# Nanobody substitutions against a methyltransferase type 11 domain-containing protein

The target is a methyltransferase type 11 domain-containing protein from Alphaproteobacteria.

Target sequence: MSGTVDDKYYQVIKPAGFAERLLIAAREKIYADFLAQMQPSHDSRIADIGISDVVTDGANVLERNYPHLANVTACGIGSAENFQRAFPAVHYRQIEPNAPLPFADNTFDIATANAVLEHVGSTVNQINFVRELARIARRVFISVPHRYFPVEHHTAIPLLHYNDRSFSAACALLGKSSWSDEANLILMTRAKLARLAAEAAPDIDAKIGTTGLNLGPFSSNLYLALKKRI

Starting nanobody, numbered sequentially along the chain: QVQLQESGGGLVQAGGSLRLSCAASGSTSSIVDMGWYRQAPGKQRELVAVISGADTEYADSVKGRFTISRDNAKNTVYLQMDSLRPEDTAVYYCNAVTLGEFVREYWGQGTQVTVSS

Modelled complex:
């Protein structure tokens, strides 16, 4: 961005109801891909690492959609009072950030984390996070925002010039106005996820795919699926 | 399968330059990144540089001195090493990560770089 940009040149247009529907659709696709990759049974024990205590933000994709919540253990860094009220059947366990998870090896059939890996502060912490999920569960499903998903910054003229409302809405889904303010956000690519998996879980089958919304060759989200060999 | 062949190692005086090459063969269309690691005697292997598409990353110890680049037509990655120091002495390994159905990692046999004072 040049240093002489007039603020009225740059406006972000966020269509309220349309953007919400796109976010819901993206999360439904993430849940569908979780099911396809993890294939839980009615008695599968599932760990959900990094839940949101806001609840109404829709970030708790597993708990909103999964029918067997008594088999779910959810983890977060706080007391999660709102979460526990909303999902009383789910077992809640408070955890420390970037510390070993308080579970024995292979306690769970499945561990999942959505939109957590990009916020753990460093590549070393990312490796340790993936390693811990692979330690506590036989299968792991991690989703992250995709770095190369097209993002339009605060420009009114280019947005109108592009005439692509789904593009603007996808940017709102991925890059809240705080993208420039979250200095510790580590944007993810397929190559970066692949290198993380190779470092963290070299002896485990690791698969990377696209999920969430698609705009041509770009996806809003990526997933990493780890499956221990039988 | 991917096979990696390093070349270009050798003896060089401090302050000098050396260029390493790594040619990939086999199922190279699935490669998503390539890079260089090094291991000095008695030390752990450490990342030096990675190239993924147009993106590059470097270890702090080599930033400004080393440049990684790629020739996609030849499936070859280069490490240009300038302003070499004795502490750069190590075996340098080429590495590739592939993304087919599963993530896989491949290593070359290594090439010795020795920097004399």
């Amino acid at each position: 961005m040049s240093g002489t940009v007039d603020d009225k040149y740059y406006q972000v247009i966020k269509p309220a109801g349309f953007a919400e529907r796109l976010l819901i659709a993206a999360r439904e696709k993430i849940y569908a891909d979780f099911l396809a990759q993890m294939q839980p049974s009615h008695d599968s024990r599932i760990a959900d690492i990094g839940i949101s205590d806001v609840v109404t933000d829709g970030a708790n994709v597993l708990e909103r959609n999964y029918p067997h919540l008594a088999n779910v253990t959810a983890c977060g860094i706080g007391s999660a009072e709102n979460f526990q009220r909303a999902f009383p059947a789910v077992h809640y366990r408070q955890i420390e950030p970037n510390a070993p998870l308080p579970f024995a090896d292979n306690t769970f059939d499945i561990a999942t984390a959505n939109a957590v890996l990009e916020h753990v502060g460093s590549t070393v912490n990312q490796i340790n996070f993936v390693r811990e999920l692979a330690r506590i569960a036989r299968r792991v499903f991690i989703s992250v925002p995709h770095r190369y998903f097209p993002v339009e910054h605060h420009t009114a003229i280019p947005l109108l010039h592009y005439n692509d409302r789904s593009f603007s809405a996808a940017c709102a889904l991925l890059g809240k106005s705080s993208w420039s303010d979250e200095a510790n956000l580590i944007l993810m690519t397929r190559a970066k996820l692949a290198r993380l998996a190779a470092e963290a879980a070299p002896d485990i089958d690791a698969k990377i795919g696209t999920t969430g919304l698609n705009l041509g060759p770009f996806s809003s989200n990526l997933y990493l699926a780890l499956k221990k060999r039988i | 399968q991917v096979q990696l062949q390093e070349s270009g190692g050798g003896l060089v005086q401090a302050g000098g330059s050396l260029r390493l090459s790594c040619a990939a063969s086999g199922s190279t269309s699935s490669i998503v990144d390539m890079g260089w690691y090094r291991q000095a005697p008695g030390k752990q292997r450490e990342l030096v540089a990675v190239i993924s598409g147009a993106d590059t990353e470097y270890a702090d110890s080599v930033k400004g001195r080393f440049t990684i680049s790629r020739d996609n037509a030849k499936n070859t990655v280069y490490l240009q090493m300038d302003s070499l120091r004795p502490e750069d002495t190590a075996v340098y390994y080429c590495n590739a990560v592939t993304l087919g159905e599963f993530v896989r990692e491949y290593w070359g046999q290594g090439t010795q770089v020795t920097v004399s004072s």

All structures and binding outcomes here are computational predictions, and none has been measured.

## 1. D55M and L99W

Once D55M and L99W are in the sequence, predicted affinity is far lower. In the starting design, our first template, D55 in CDR2 forms a salt bridge with target R147, and L99 in CDR3 rests against target R190 and I208. Methionine gives up the charge and tryptophan may be too bulky, but the mutant cannot be placed reliably on the target, and the blame cannot be apportioned. We keep the template.

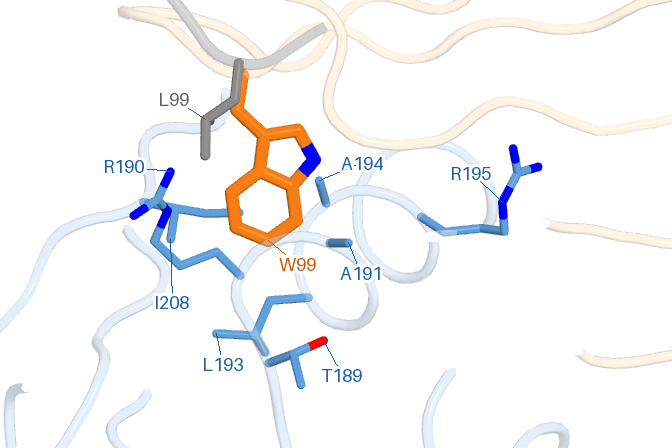
L99W overlaid on the template's pose near target R190, A194 and I208, with the old side chain gray, the new one orange and target residues blue. Here and below, any dashes link polar atoms that lie close in one sampled model; the text counts only contacts that most of the models share.

## 2. V50E and V97W

V50E with V97W is worth a look, because it severely impairs predicted binding. Both valines lie against a target helix, V50 of CDR2 at R195 and V97 of CDR3 at A194. A new charge or a large indole ring could disturb that fit, though without a trustworthy model of the complex we cannot tell which. Neither substitution is kept.

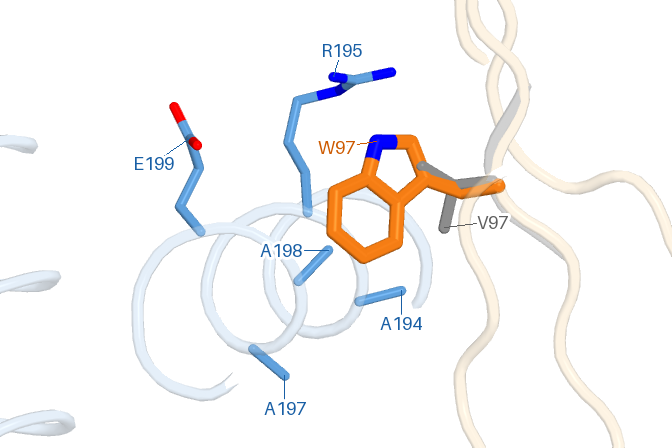
V97W overlaid on the template's pose near target A194, R195 and A198.

## 3. V97I

So, the V97I mutant versus the template: the mutant is predicted to bind tighter. Isoleucine keeps the contact with target A194 and also reaches target R195. One extra carbon probably fills space against the helix, and the gain comes even though binder F102 leaves target A206 and binder R104 loses its salt bridge to target D205. This mutant becomes the template.

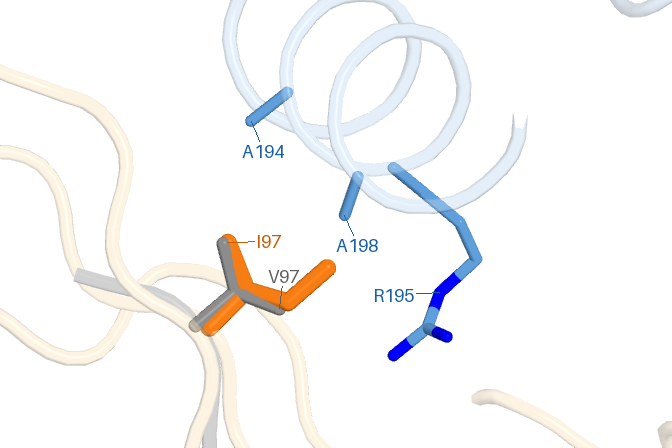
V97I beside target A194, R195 and A198.

## 4. I97R and R104F

Following I97R and R104F, modelled binding is greatly reduced. R97 touches target A198 and pairs with target E199, but it also puts a positive charge beside target R195. That arginine loses its bonds to binder D33 and Y37 and pairs with binder E57 instead. Further along CDR3, F104 removes a like-charge approach to target R229 but finds no lasting contact. Repulsion at position 97 is a plausible cause, although the two substitutions are not separated. The template stands.

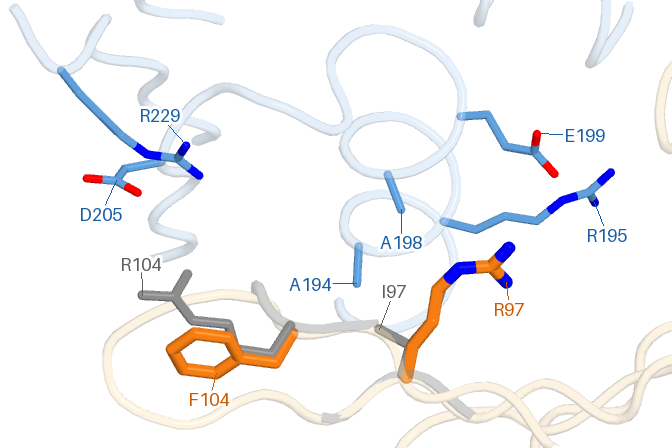
I97R and R104F with target R195, E199, D205 and R229.

## 5. D33Q and L99M

With D33Q and L99M in place, affinity is expected to be lower. Q33 in CDR1 still lies against target R195 but cannot form the salt bridge, and binder Y37 and N95 lose their hydrogen bonds to that arginine. M99 holds on to target R190 and I208 but lets go of A194. New salt bridges, from binder E57 to target R195 and binder R104 to target D205, apparently do not compensate. Both substitutions are dropped.

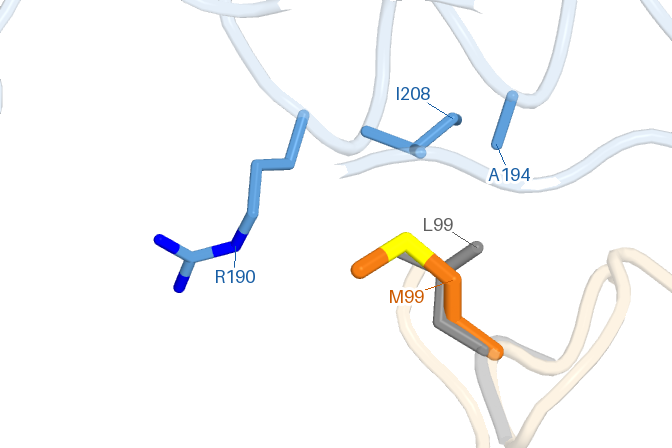
L99M beside target R190, A194 and I208.

## 6. F102R

F102R deserves attention, because it sharply weakens computed binding. In the template, this CDR3 phenylalanine lies against D205 on a target strand. One might expect arginine to pair with that aspartate, but it ends up near target K207. It seems to trade useful packing for charge repulsion, and the template keeps F102.

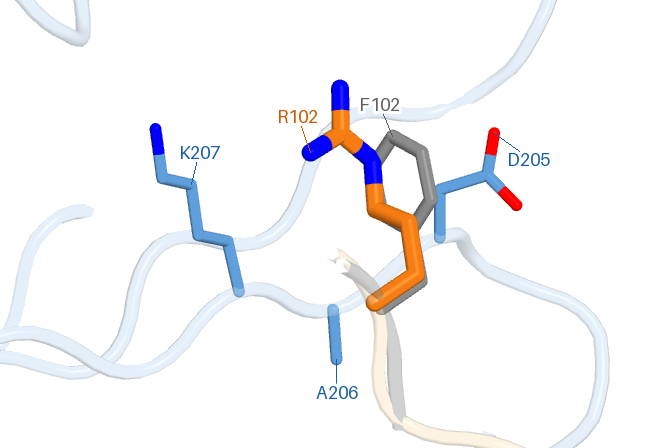
F102R with target D205, A206 and K207.

## 7. V32I and D33E

Set the V32I, D33E mutant against the template, and the mutant is the tighter predicted binder. In CDR1, I32 adds target R190 to its existing contact with A191, while E33 preserves the packing and salt bridge at target R195. Binder E57 now pairs with that arginine too, and binder R104 with target D205, although framework Y37 loses its hydrogen bonds to target R195 and E199. Longer side chains of unchanged chemistry may reach the helix better, but neither can be credited alone. Both enter the template.

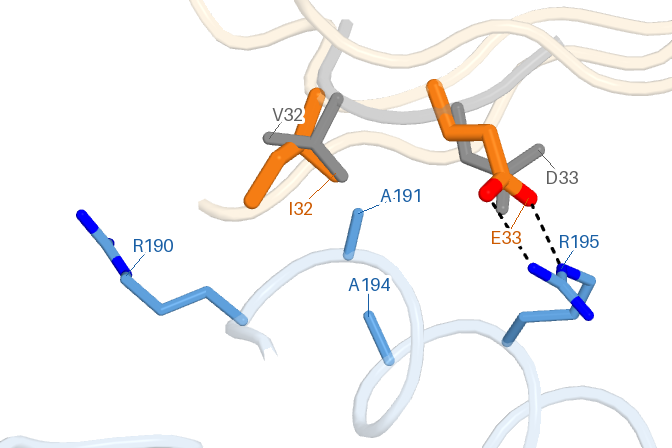
V32I and D33E beside target R190, A191, A194 and R195.

## 8. I97Q

After I97Q, predicted binding is much reduced. Isoleucine sits firmly on target A194 and R195, whereas glutamine only grazes them and A198. Binder E33 gains a contact with target A191, while binder E105 loses one with target A198. This single substitution suggests that the site prefers a compact hydrophobic group to a flexible polar amide. I97 stays.

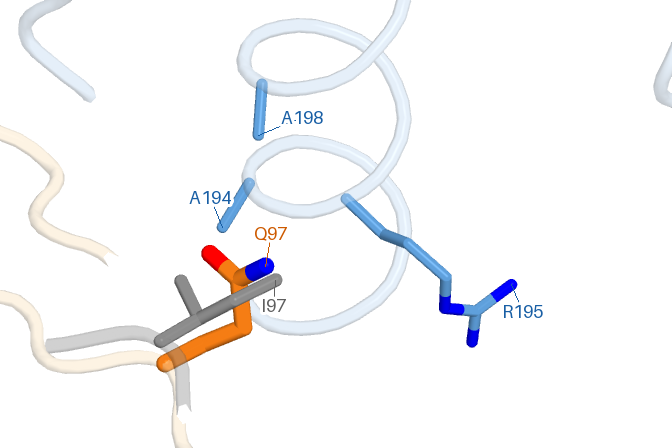
I97Q near target A194, R195 and A198.

## 9. V50E

Once V50E is introduced on its own, computed affinity is lower. Valine leans on target R195, but glutamate hardly reaches it, despite the complementary charge. The arginine's partners reshuffle: it gains bonds to binder Y37, N95 and E105, but loses its packing with binder E33 and its salt bridge with binder E57. The extra acid may disturb an already favorable arrangement. The template is unchanged.

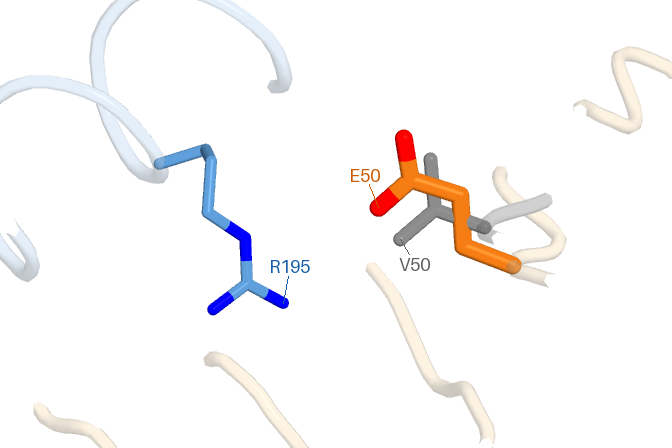
V50E beside target R195.

## 10. E105R

E105R is worth a look, because it improves predicted binding. The original CDR3 glutamate rests on target A198, next to the acidic E199. Arginine keeps that contact, lies along target E199 and forms a salt bridge with it. With no contacts changing elsewhere, better local charge matching is the likely explanation. R105 joins the template.

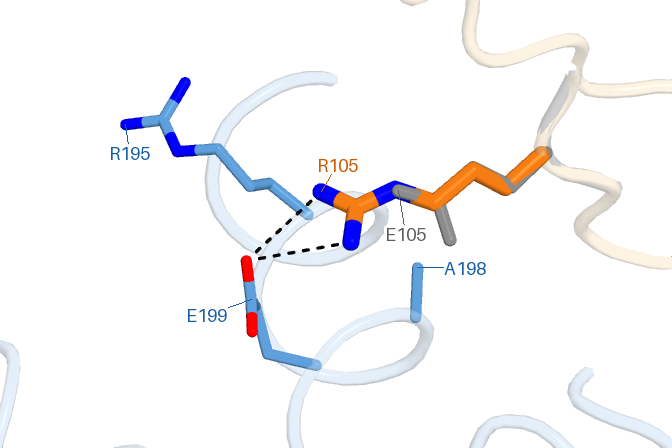
E105R with target R195, A198 and E199.

## 11. S52A and G100D

So, the S52A, G100D mutant versus the template: they are predicted to bind about the same. Binder position 52 only brushes target A191 as either serine or alanine, and position 100 has no persistent target contact before or after. Binder E101 gains a salt bridge to target K207, while binder L99 and F102 lose their contacts with target R190 and A206, respectively. These shifts may cancel out. Neither substitution is carried forward.

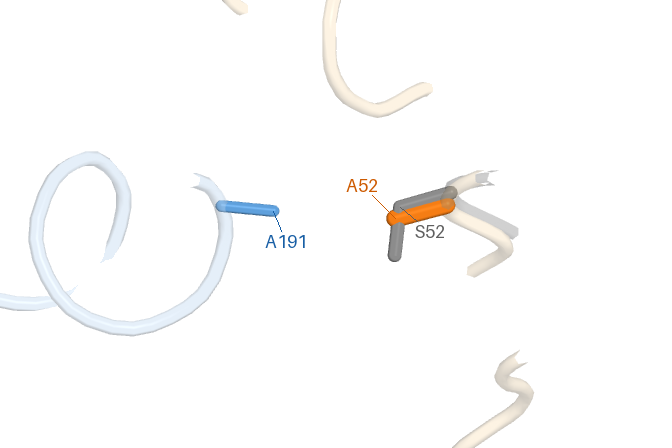
S52A near target A191.

## 12. V50D

Following V50D, modelled binding is reduced. In the current template V50 only skims target R195, and aspartate turns this into a salt bridge. Binder Y37 also gains a hydrogen bond to target E199, and binder D55 a salt bridge to target R147, but binder I97 comes off target A194. The contacts alone do not readily explain the decline; perhaps the lost packing and the cost of stripping water from a carboxylate outweigh the gains. We keep V50.

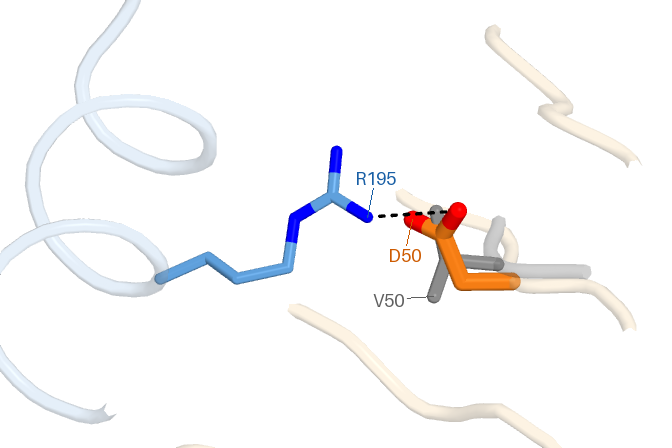
V50D beside target R195.

## 13. V50E and E57D

With V50E and E57D in the sequence, affinity is expected to be far lower. E50 replaces valine's glancing contact with packing and a salt bridge at target R195, and binder Y37 and D55 again gain bonds to target E199 and R147. However, E57 in CDR2 bridges both K192 and R195 of the target, whereas the shorter D57 loses both bridges and scarcely meets R195. Lost reach probably contributes, though E57D is not tested alone. The template stays.

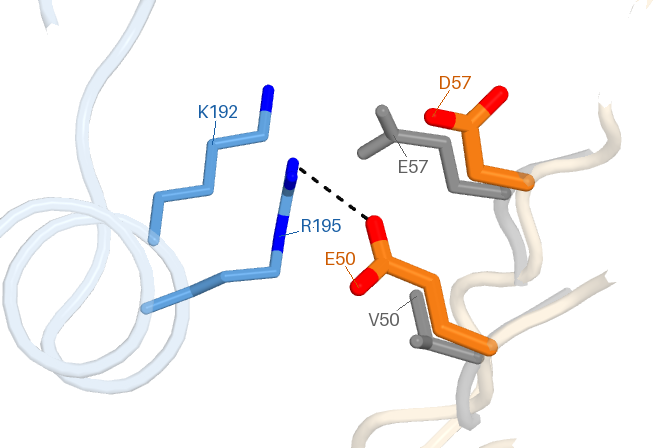
V50E and E57D with target K192 and R195.

## 14. E33Q

E33Q merits a look, because it greatly impairs predicted binding. Glutamine is nearly the same size as glutamate and still lies against target R195, but the salt bridge is gone. Binder V50 settles on that arginine, and binder Y37 and R105 gain hydrogen bonds to target E199 and the backbone of target A198, without making up the loss. This points to the charge at binder position 33 as the important feature. E33 is retained.

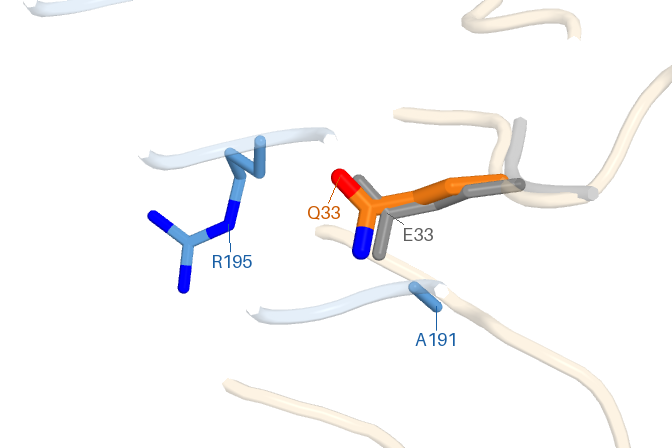
E33Q beside target A191 and R195.

## What the predictions favor

The best design carries V32I, D33E, V97I and E105R. Its interface is modelled with confidence, and it is predicted to bind far better than the starting nanobody.

Final sequence: QVQLQESGGGLVQAGGSLRLSCAASGSTSSIIEMGWYRQAPGKQRELVAVISGADTEYADSVKGRFTISRDNAKNTVYLQMDSLRPEDTAVYYCNAITLGEFVRRYWGQGTQVTVSS

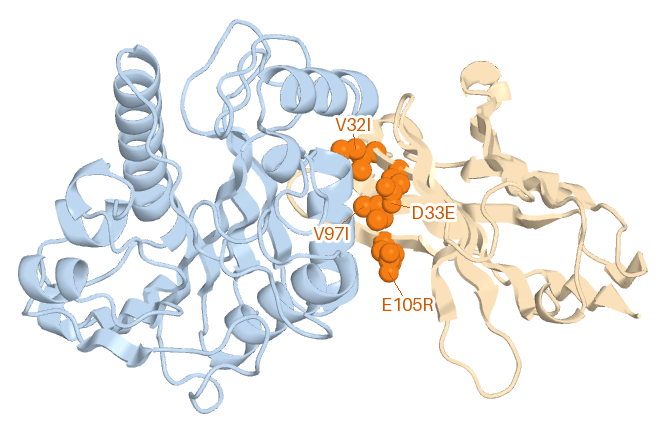
The final complex, with the target pale blue, the binder pale orange and the side chains that differ from the start as orange spheres.

The predictions favor a binder that matches the charges along the target helix. Glutamates at binder positions 33 and 57 converge on target R195, with E57 also reaching target K192, while arginine at binder position 105 meets target E199. Single substitutions support the charges at 33 and 105; the case for a long acid at 57 is less direct.

Around these charges, the models favor medium-sized hydrophobic side chains: binder I97 on target A194 and R195, I32 on target R190 and A191, and L99 on target R190 and I208. Along the target strand, binder F102 covers D205 and A206, and binder R104 pairs with D205. Binder V103, never varied here, adds packing and a backbone hydrogen bond to target A206.

The predictions argue against neutralizing binder position 33, placing glutamine at 97, or putting arginine at 102 near target K207. Tryptophan and arginine at 97, and tryptophan and methionine at 99, also fare poorly, though only tested alongside other substitutions. Binder position 50 does best as valine among the residues tried: every mutant with an acid there is predicted to bind more weakly, even when that acid forms a salt bridge with target R195.